The target is Cofilin 2: ASGVTVNDEVIKVFNDMKVRKSSTPEEIKKRKKAVLFCLSDDKKQIIVEESKQILVGDIGDTVEDPYTAFVKLLPLNDCRYALYDATYETKESKKEDLVFIFWAPESAPLKSKMIYASSKDAIKKKFTGIKHEWQVNGLDDIKDRSTLGEKLGGNVVVSLEGKPL

The starting minibinder is: PHGLNEPEVDAAIAFLEAALWFLFILLTQYGLSDRTKERVKRRGAEIMAMFDEYEEARRRLRAQ

Predicted starting complex, target first:
Amino acid sequence: ASGVTVNDEVIKVFNDMKVRKSSTPEEIKKRKKAVLFCLSDDKKQIIVEESKQILVGDIGDTVEDPYTAFVKLLPLNDCRYALYDATYETKESKKEDLVFIFWAPESAPLKSKMIYASSKDAIKKKFTGIKHEWQVNGLDDIKDRSTLGEKLGGNVVVSLEGKPL
Amino acid sequence: PHGLNEPEVDAAIAFLEAALWFLFILLTQYGLSDRTKERVKRRGAEIMAMFDEYEEARRRLRAQ
Repeated sequence: ASGVTVNDEVIKVFNDMKVRKSSTPEEIKKRKKAVLFCLSDDKKQIIVEESKQILVGDIGDTVEDPYTAFVKLLPLNDCRYALYDATYETKESKKEDLVFIFWAPESAPLKSKMIYASSKDAIKKKFTGIKHEWQVNGLDDIKDRSTLGEKLGGNVVVSLEGKPL
Repeated sequence: PHGLNEPEVDAAIAFLEAALWFLFILLTQYGLSDRTKERVKRRGAEIMAMFDEYEEARRRLRAQ
């Protein structure tokens, strides 16, 4: 458990999500809106979880509401880390921030909870400049988007992903 | 786990689960120093190793 490393692709995904390069419309559509990270099968690394992502281009096509779609990716019986690129509004402006999520549901195996809890600082350290971290212990904590709104800016946040809070 | 019957192995597993739960709470609910976090992580690894041994012992007893 204490020997778990962070796969370089996790770091690359974070940096791609955080850094806003000038991009063609096609490149913008391939940006990640949400991505999950998990333990590798041998439990030695944190890796990007294949097929567990939402792309910006999916929104308005196969994904109507990216927050609801993101919540549906979370397994009920195991832990994950995630990055979610939240788009939200205050009365003054529209904002976008990355949120680092530690998903540790009640039904996850206790060994899994310990491994993820023990590895959290190592992965977070690779996510230089991340401003928002949120530990979530069940669907009741996360399915209501107002809770994330509160974490992003308290009562000044009036909408998340275009939906009023 | 040598010489233990299935109920004794089950009891040891329950105890180790409670200990792991407690360490999880310490790591996630408290603002521990980096030094203390590392001590808790090390103890967690030790307890997880014991847990694996007792789970294996339980599997062997149930297969008999």

All structures and outcomes here are computed rather than measured, with each effect judged by comparing modelled interfaces.

The starting design is our first template. What happens with p.Leu27Val, which shortens a leucine on the binder's first helix that rests against target Met114 and Ala117?

Prediction: The variant ranks lower, so the template stays. Valine hardly reaches either partner, suggesting that leucine's length matters here.

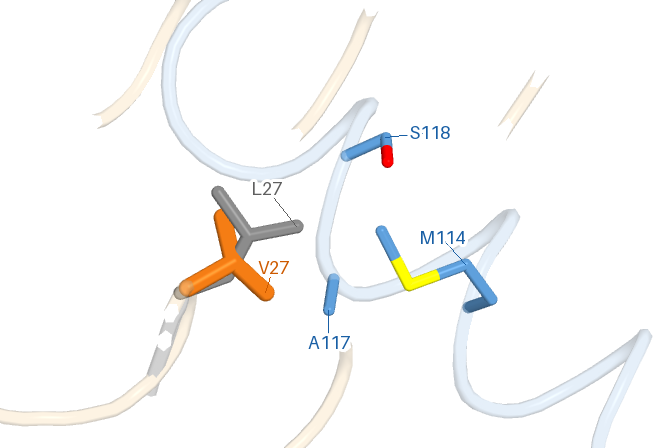
Binder mutation p.Leu27Val, with the old side chain gray, the new one orange, and target Met114, Ala117 and Ser118 blue. Each close-up shows one of several predicted models, with close polar atoms joined by dashes; only those that persist from model to model count as bonds in the text.

What about p.Leu27Lys/p.Met48His, changing that same leucine and a second-helix methionine that touches target Lys111, Met114 and Ile115?

Prediction: Predicted binding is greatly reduced, and the binder cannot be placed reliably. Polar groups probably suit the greasy surface around target Met114 poorly, though either mutation could be responsible.

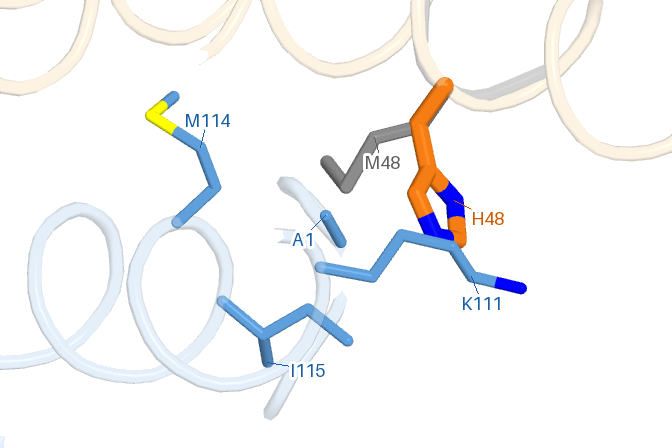
The p.Met48His mutation, with the variant laid onto the template's pose, near target Lys111, Met114 and Ile115.

Binder Thr28, on the first helix, leans on target Gln135. What does p.Thr28Gly do?

Prediction: The ranking holds about level, and the template keeps threonine. Glycine all but loses the contact, which therefore seems to contribute little.

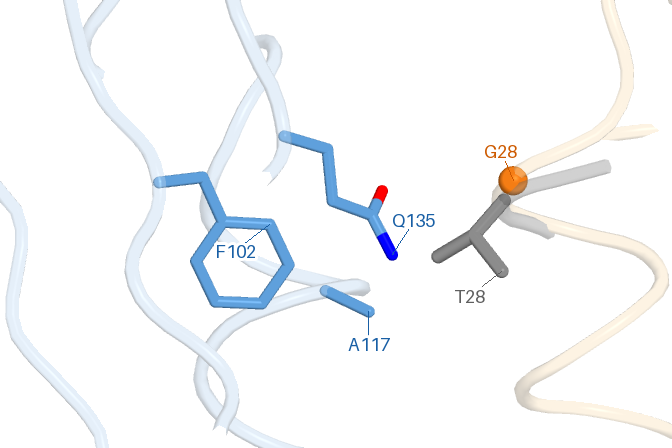
The p.Thr28Gly site beside target Phe102, Ala117 and Gln135.

On the first helix, binder Leu20 touches target Leu110 and Met114, while its neighbour Trp21 touches Leu110. How does p.Leu20Val/p.Trp21Ile fare?

Prediction: Predicted binding is essentially unchanged, and the pair is not kept. Both smaller residues retain those partners, and binder Glu17 now meets target Leu110. Branched hydrocarbons apparently cover this patch adequately.

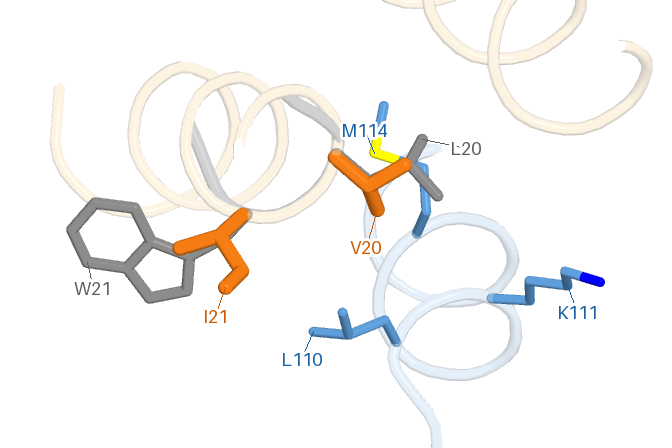
The p.Leu20Val/p.Trp21Ile pair facing target Leu110, Lys111 and Met114.

Binder Phe24, on the first helix, lies against target Lys113, Met114 and Ala117, and binder Asp52, on the second, forms a salt bridge with target Lys111. What follows from p.Phe24Ala/p.Asp52Leu?

Prediction: This design ranks far lower, with no dependable bound arrangement. Removing both a broad nonpolar surface and a charge pair plausibly weakens the hold of both helices, but their shares cannot be separated.

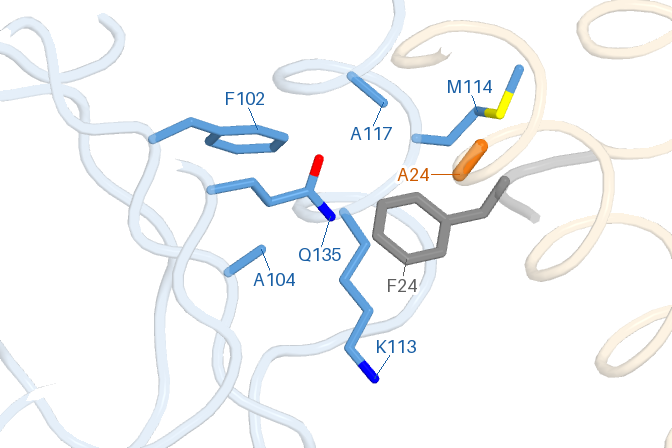
The p.Phe24Ala site with target Lys113, Met114 and Ala117.

Binder Glu55, on the second helix, also pairs with target Lys111. What if it changes along with the leucine covering target Leu110 and Met114, in p.Leu20Gly/p.Glu55Tyr?

Prediction: The variant is predicted to bind much worse. Gly20 only grazes its partners, and Tyr55 finds no lasting contact. Binder Trp21, Leu23 and Met48 also lose touch with target Leu110, Met114 and Ile115, respectively. Glycine may leave a gap and loosen the helix, although this round does not isolate it.

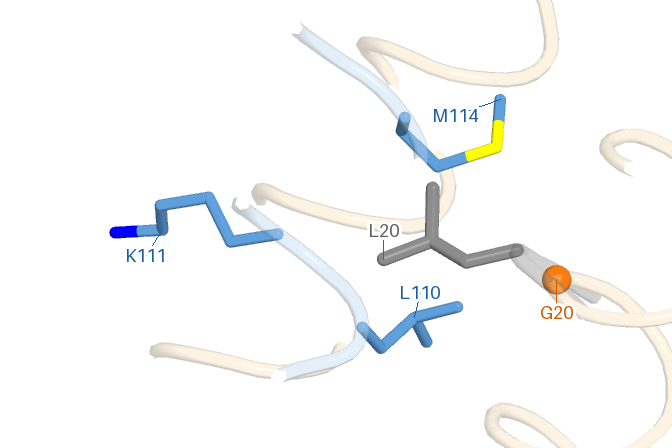
The p.Leu20Gly site opposite target Leu110, Lys111 and Met114.

Suppose one ring replaces another against target Lys113, Met114 and Ala117. Where does p.Phe24His land?

Prediction: It ranks lower than the template. Histidine keeps Lys113 and Met114 but not Ala117, while binder Leu27 picks up target Ser118. The more polar ring may be a poorer match for methionine and the hydrocarbon stem of lysine.

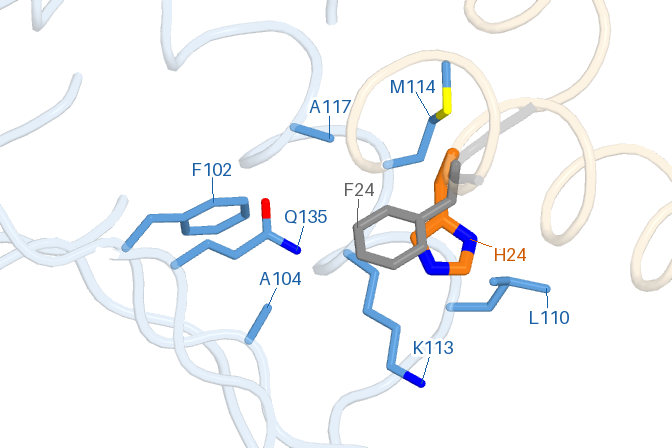
The p.Phe24His site among target Leu110, Lys113, Met114 and Ala117.

What should we expect from p.Phe24Met/p.Gly44Tyr, replacing that same phenylalanine and a second-helix glycine that just brushes target Met114?

Prediction: Predicted binding is sharply reduced, and the binder's placement becomes uncertain. A tyrosine might crowd the space that glycine leaves open, but the methionine's part is unknown.

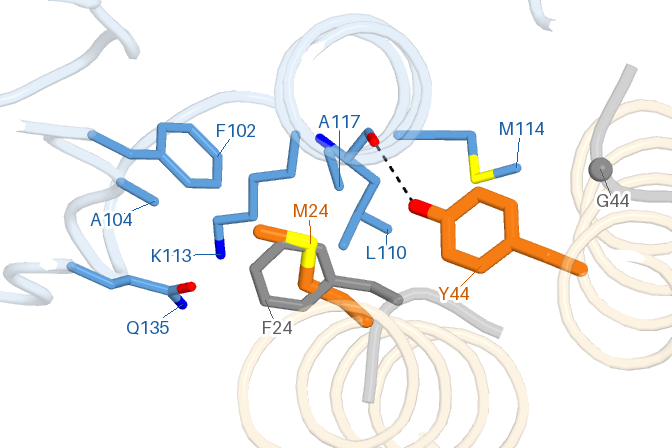
The p.Phe24Met/p.Gly44Tyr pair with target Lys113, Met114 and Ala117.

And p.Phe24Tyr, which adds a hydroxyl to the ring lying on target Lys113, Met114 and Ala117?

Prediction: The design ranks higher and becomes the template. Tyrosine touches the same residues, presumably preserving the ring's nonpolar packing, so the contacts alone do not explain the gain.

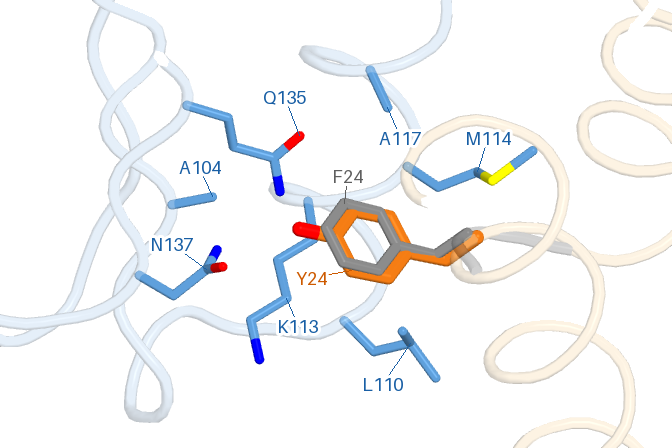
The p.Phe24Tyr site with target Lys113, Met114, Ala117, Gln135 and Asn137.

How does p.Leu27Val/p.Asp52Glu compare, shortening the side chain on target Met114 and Ala117 while lengthening the acid paired with target Lys111?

Prediction: It is predicted to bind worse. Val27 holds only Ala117, binder Leu23 also loses Met114, and Glu52 touches Lys111 without a salt bridge. Valine alone already ranks lower, so thinner packing on Met114 is a likely contributor.

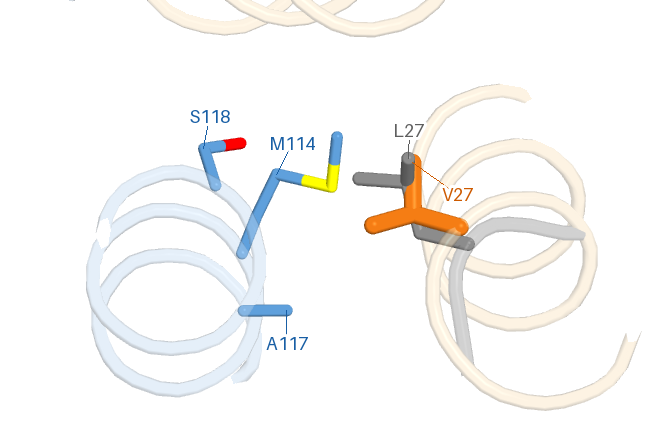
The p.Leu27Val site next to target Met114, Ala117 and Ser118.

Binder Trp21 rests on target Leu110, and binder Tyr24 on target Lys113, Met114 and Ala117. What happens when p.Trp21Met/p.Tyr24Val removes both aromatic groups?

Prediction: The ranking is about the same, and the template stands. Met21 keeps Leu110, while Val24 keeps Lys113 and Met114. In this pairing, at least, nonpolar contact seems sufficient without a ring.

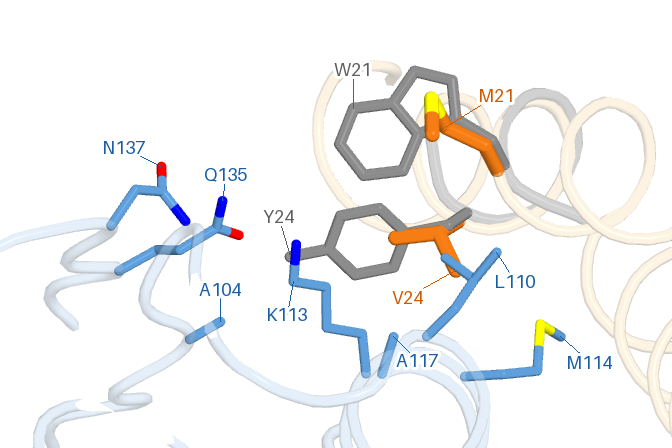
The p.Trp21Met/p.Tyr24Val pair near target Leu110, Lys113, Met114 and Ala117.

In this template, binder Leu20 touches target Leu110, Lys111 and Met114, and binder Leu23, a turn along the helix, touches Met114. What comes of p.Leu20Trp/p.Leu23Ile?

Prediction: The variant ranks much lower, and no trustworthy complex emerges. Tryptophan may be too bulky for position 20, though an effect of the isoleucine cannot be excluded.

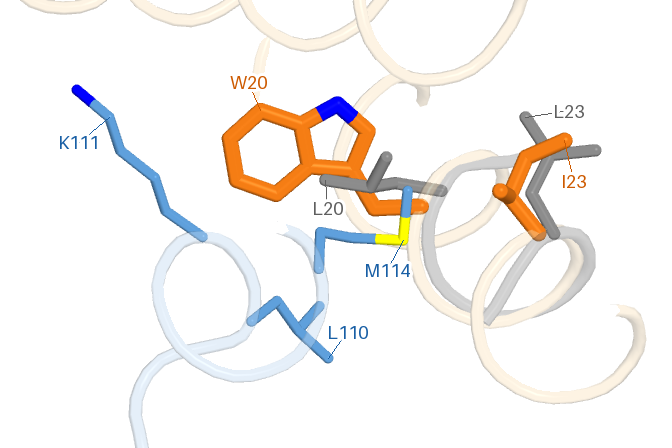
The p.Leu20Trp/p.Leu23Ile pair beside target Leu110, Lys111 and Met114.

Binder Met48 spans target Lys111, Met114 and Ile115, and binder Glu55 pairs with that lysine. What is the effect of p.Met48Ile/p.Glu55Gly?

Prediction: Predicted binding is roughly unchanged, and neither mutation is adopted. Ile48 retains Lys111 and Met114, while Gly55 has no stable partner. Binder Lys41 loses a hydrogen bond to the backbone of target Ser118, binder Phe51 leaves Lys111, and binder Leu27 gains Ser118. The Glu55 salt bridge looks dispensable, perhaps because binder Asp52 serves the same lysine.

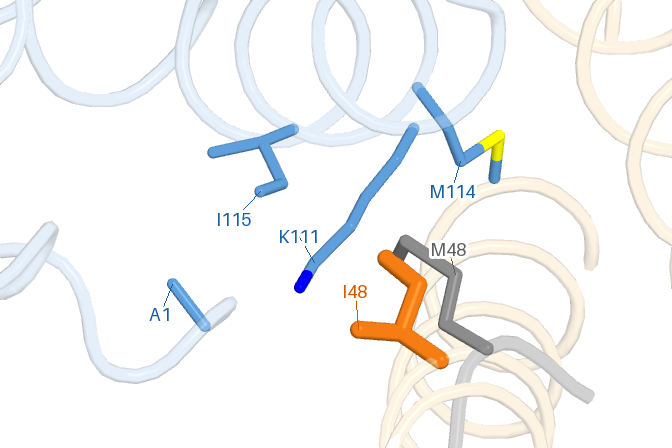
The p.Met48Ile site facing target Lys111, Met114 and Ile115.

What about p.Trp21Gln/p.Gly31Pro, which changes the tryptophan on target Leu110 and a binder loop glycine with no regular target contact?

Prediction: Predicted binding is improved, and both mutations enter the template. Gln21 still touches Leu110, Pro31 has no settled target partner, and binder Leu27 gains target Ser118. Proline may stiffen the loop between the helices, but neither mutation can be credited alone.

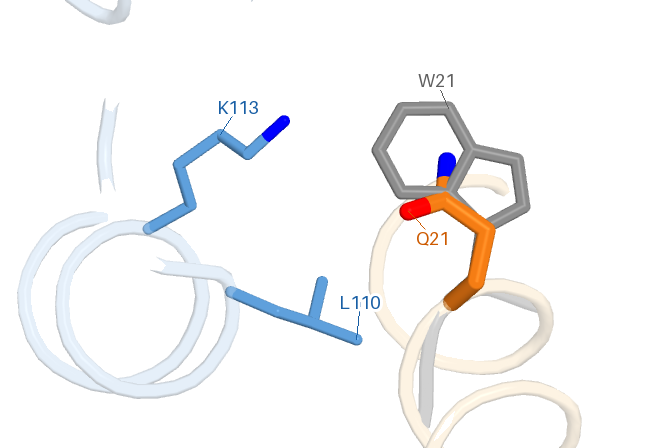
The p.Trp21Gln site with target Leu110 and Lys113.

With binder Gln21 on target Leu110, and binder Tyr24 on target Lys113, Met114 and Ala117, how does p.Gln21Met/p.Tyr24Lys rank?

Prediction: It ranks far lower. Met21 maintains its contact, but Lys24 touches only Lys113, bringing positive charges together, and binder Met48 loses target Lys111. Repulsion and lost packing are the likely causes, given that Met21 is tolerated in an earlier pairing.

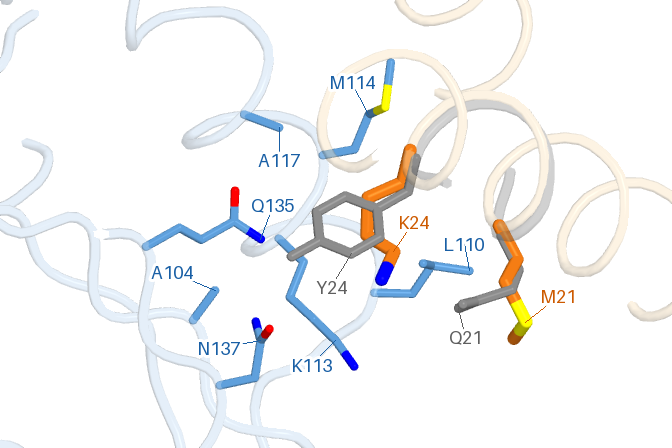
The p.Gln21Met/p.Tyr24Lys pair among target Leu110, Lys113, Met114 and Ala117.

Binder Leu23 now only skims target Met114, while binder Phe51, on the second helix, lies against target Lys111. What does p.Leu23Val/p.Phe51Trp bring?

Prediction: This variant is predicted to bind better and takes over as the template. Val23 settles against Met114, Trp51 stays on Lys111, and binder Tyr24 extends to target Leu110. Together the mutations may seat the helices more snugly, with the larger ring covering the lysine's stem.

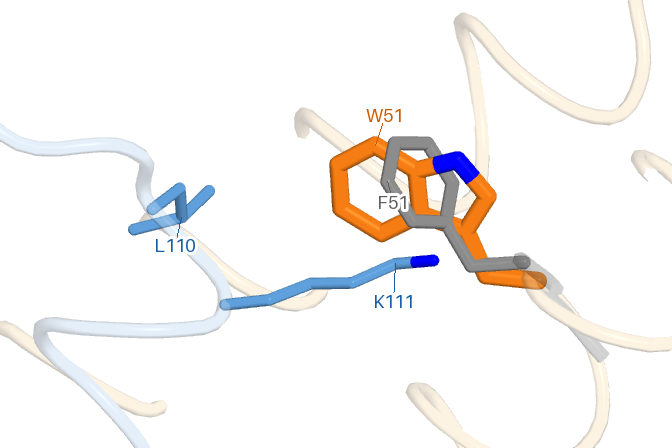
The p.Phe51Trp site alongside target Leu110 and Lys111.

What if p.Met48Tyr/p.Trp51Asp puts a ring where methionine meets target Lys111, Met114 and Ile115, and an acid where tryptophan meets Lys111?

Prediction: Predicted binding is reduced. Asp51 does form a salt bridge with Lys111, and Tyr48 keeps Lys111 and Ile115. However, binder positions 48 and 27 both lose Met114, and binder Tyr24 loses target Leu110. The added charge pair apparently cannot repay the lost packing.

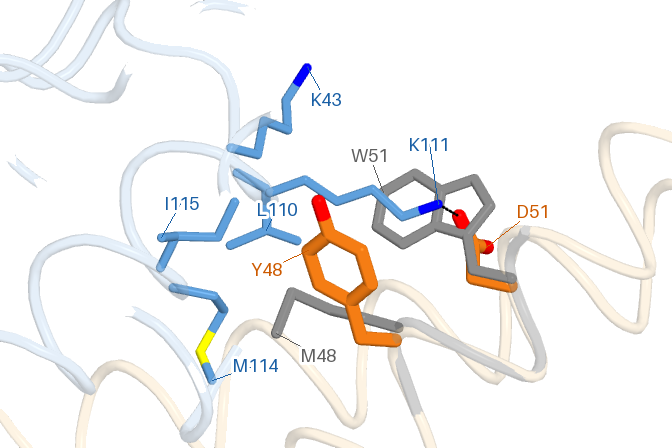
The p.Met48Tyr/p.Trp51Asp pair near target Leu110, Lys111, Met114 and Ile115.

On the second helix, binder Lys41 touches target Ser118 and pairs with target Asp121, while binder Asp52 pairs with target Lys111. What results from p.Lys41Gln/p.Asp52Lys?

Prediction: The design is predicted to bind far worse. Both salt bridges vanish, with Gln41 retaining only Ser118 and Lys52 making no persistent contact. Binder Trp51 gains target Leu110, but binder Leu20 and Leu27 lose target Lys111 and Ala117, respectively. Poorer charge matching is the probable reason.

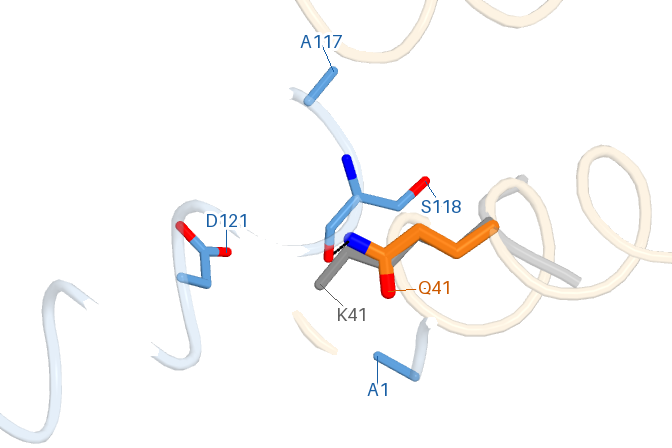
The p.Lys41Gln site beside target Ala117, Ser118 and Asp121.

The best design overall carries p.Trp21Gln/p.Leu23Val/p.Phe24Tyr/p.Gly31Pro/p.Phe51Trp. It ranks far higher than the start, and its interface is modelled with confidence.

Its sequence is: PHGLNEPEVDAAIAFLEAALQFVYILLTQYPLSDRTKERVKRRGAEIMAMWDEYEEARRRLRAQ

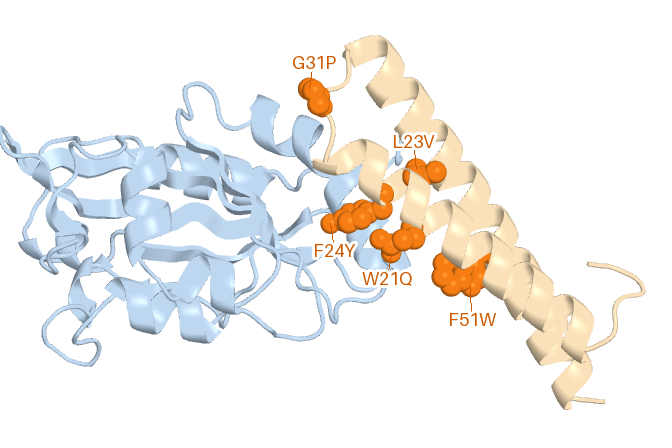
The whole final complex, with the target pale blue, the binder pale orange, and side chains that differ from the start as orange spheres.

What, then, does this target want from a binder? The predictions favor nonpolar cover over target Met114 and its helical neighbours Leu110, Ile115 and Ala117. The binder supplies it through leucines at 20 and 27, valine at 23, tyrosine at 24 and methionine at 48. Tyrosine at 24 is the only gain shown by a lone mutation, while Gln21 with Pro31, and Val23 with Trp51, are favored as pairs. Valine at 20 or 24 and isoleucine at 48 are tolerated in the combinations tried, and positions 21, 28 and 55 appear permissive.

Around that patch, the predictions favor complementary charges: binder Asp52 toward target Lys111, and binder Lys41, accompanied by the untested Lys37, toward target Asp121. They disfavor valine at 27 and histidine at 24. On the less certain evidence of paired mutations, they also argue against glycine at 20, bulky rings at 20, 44 or 48, lysine at 24, 27 or 52, and giving up packing on target Met114 for an extra salt bridge.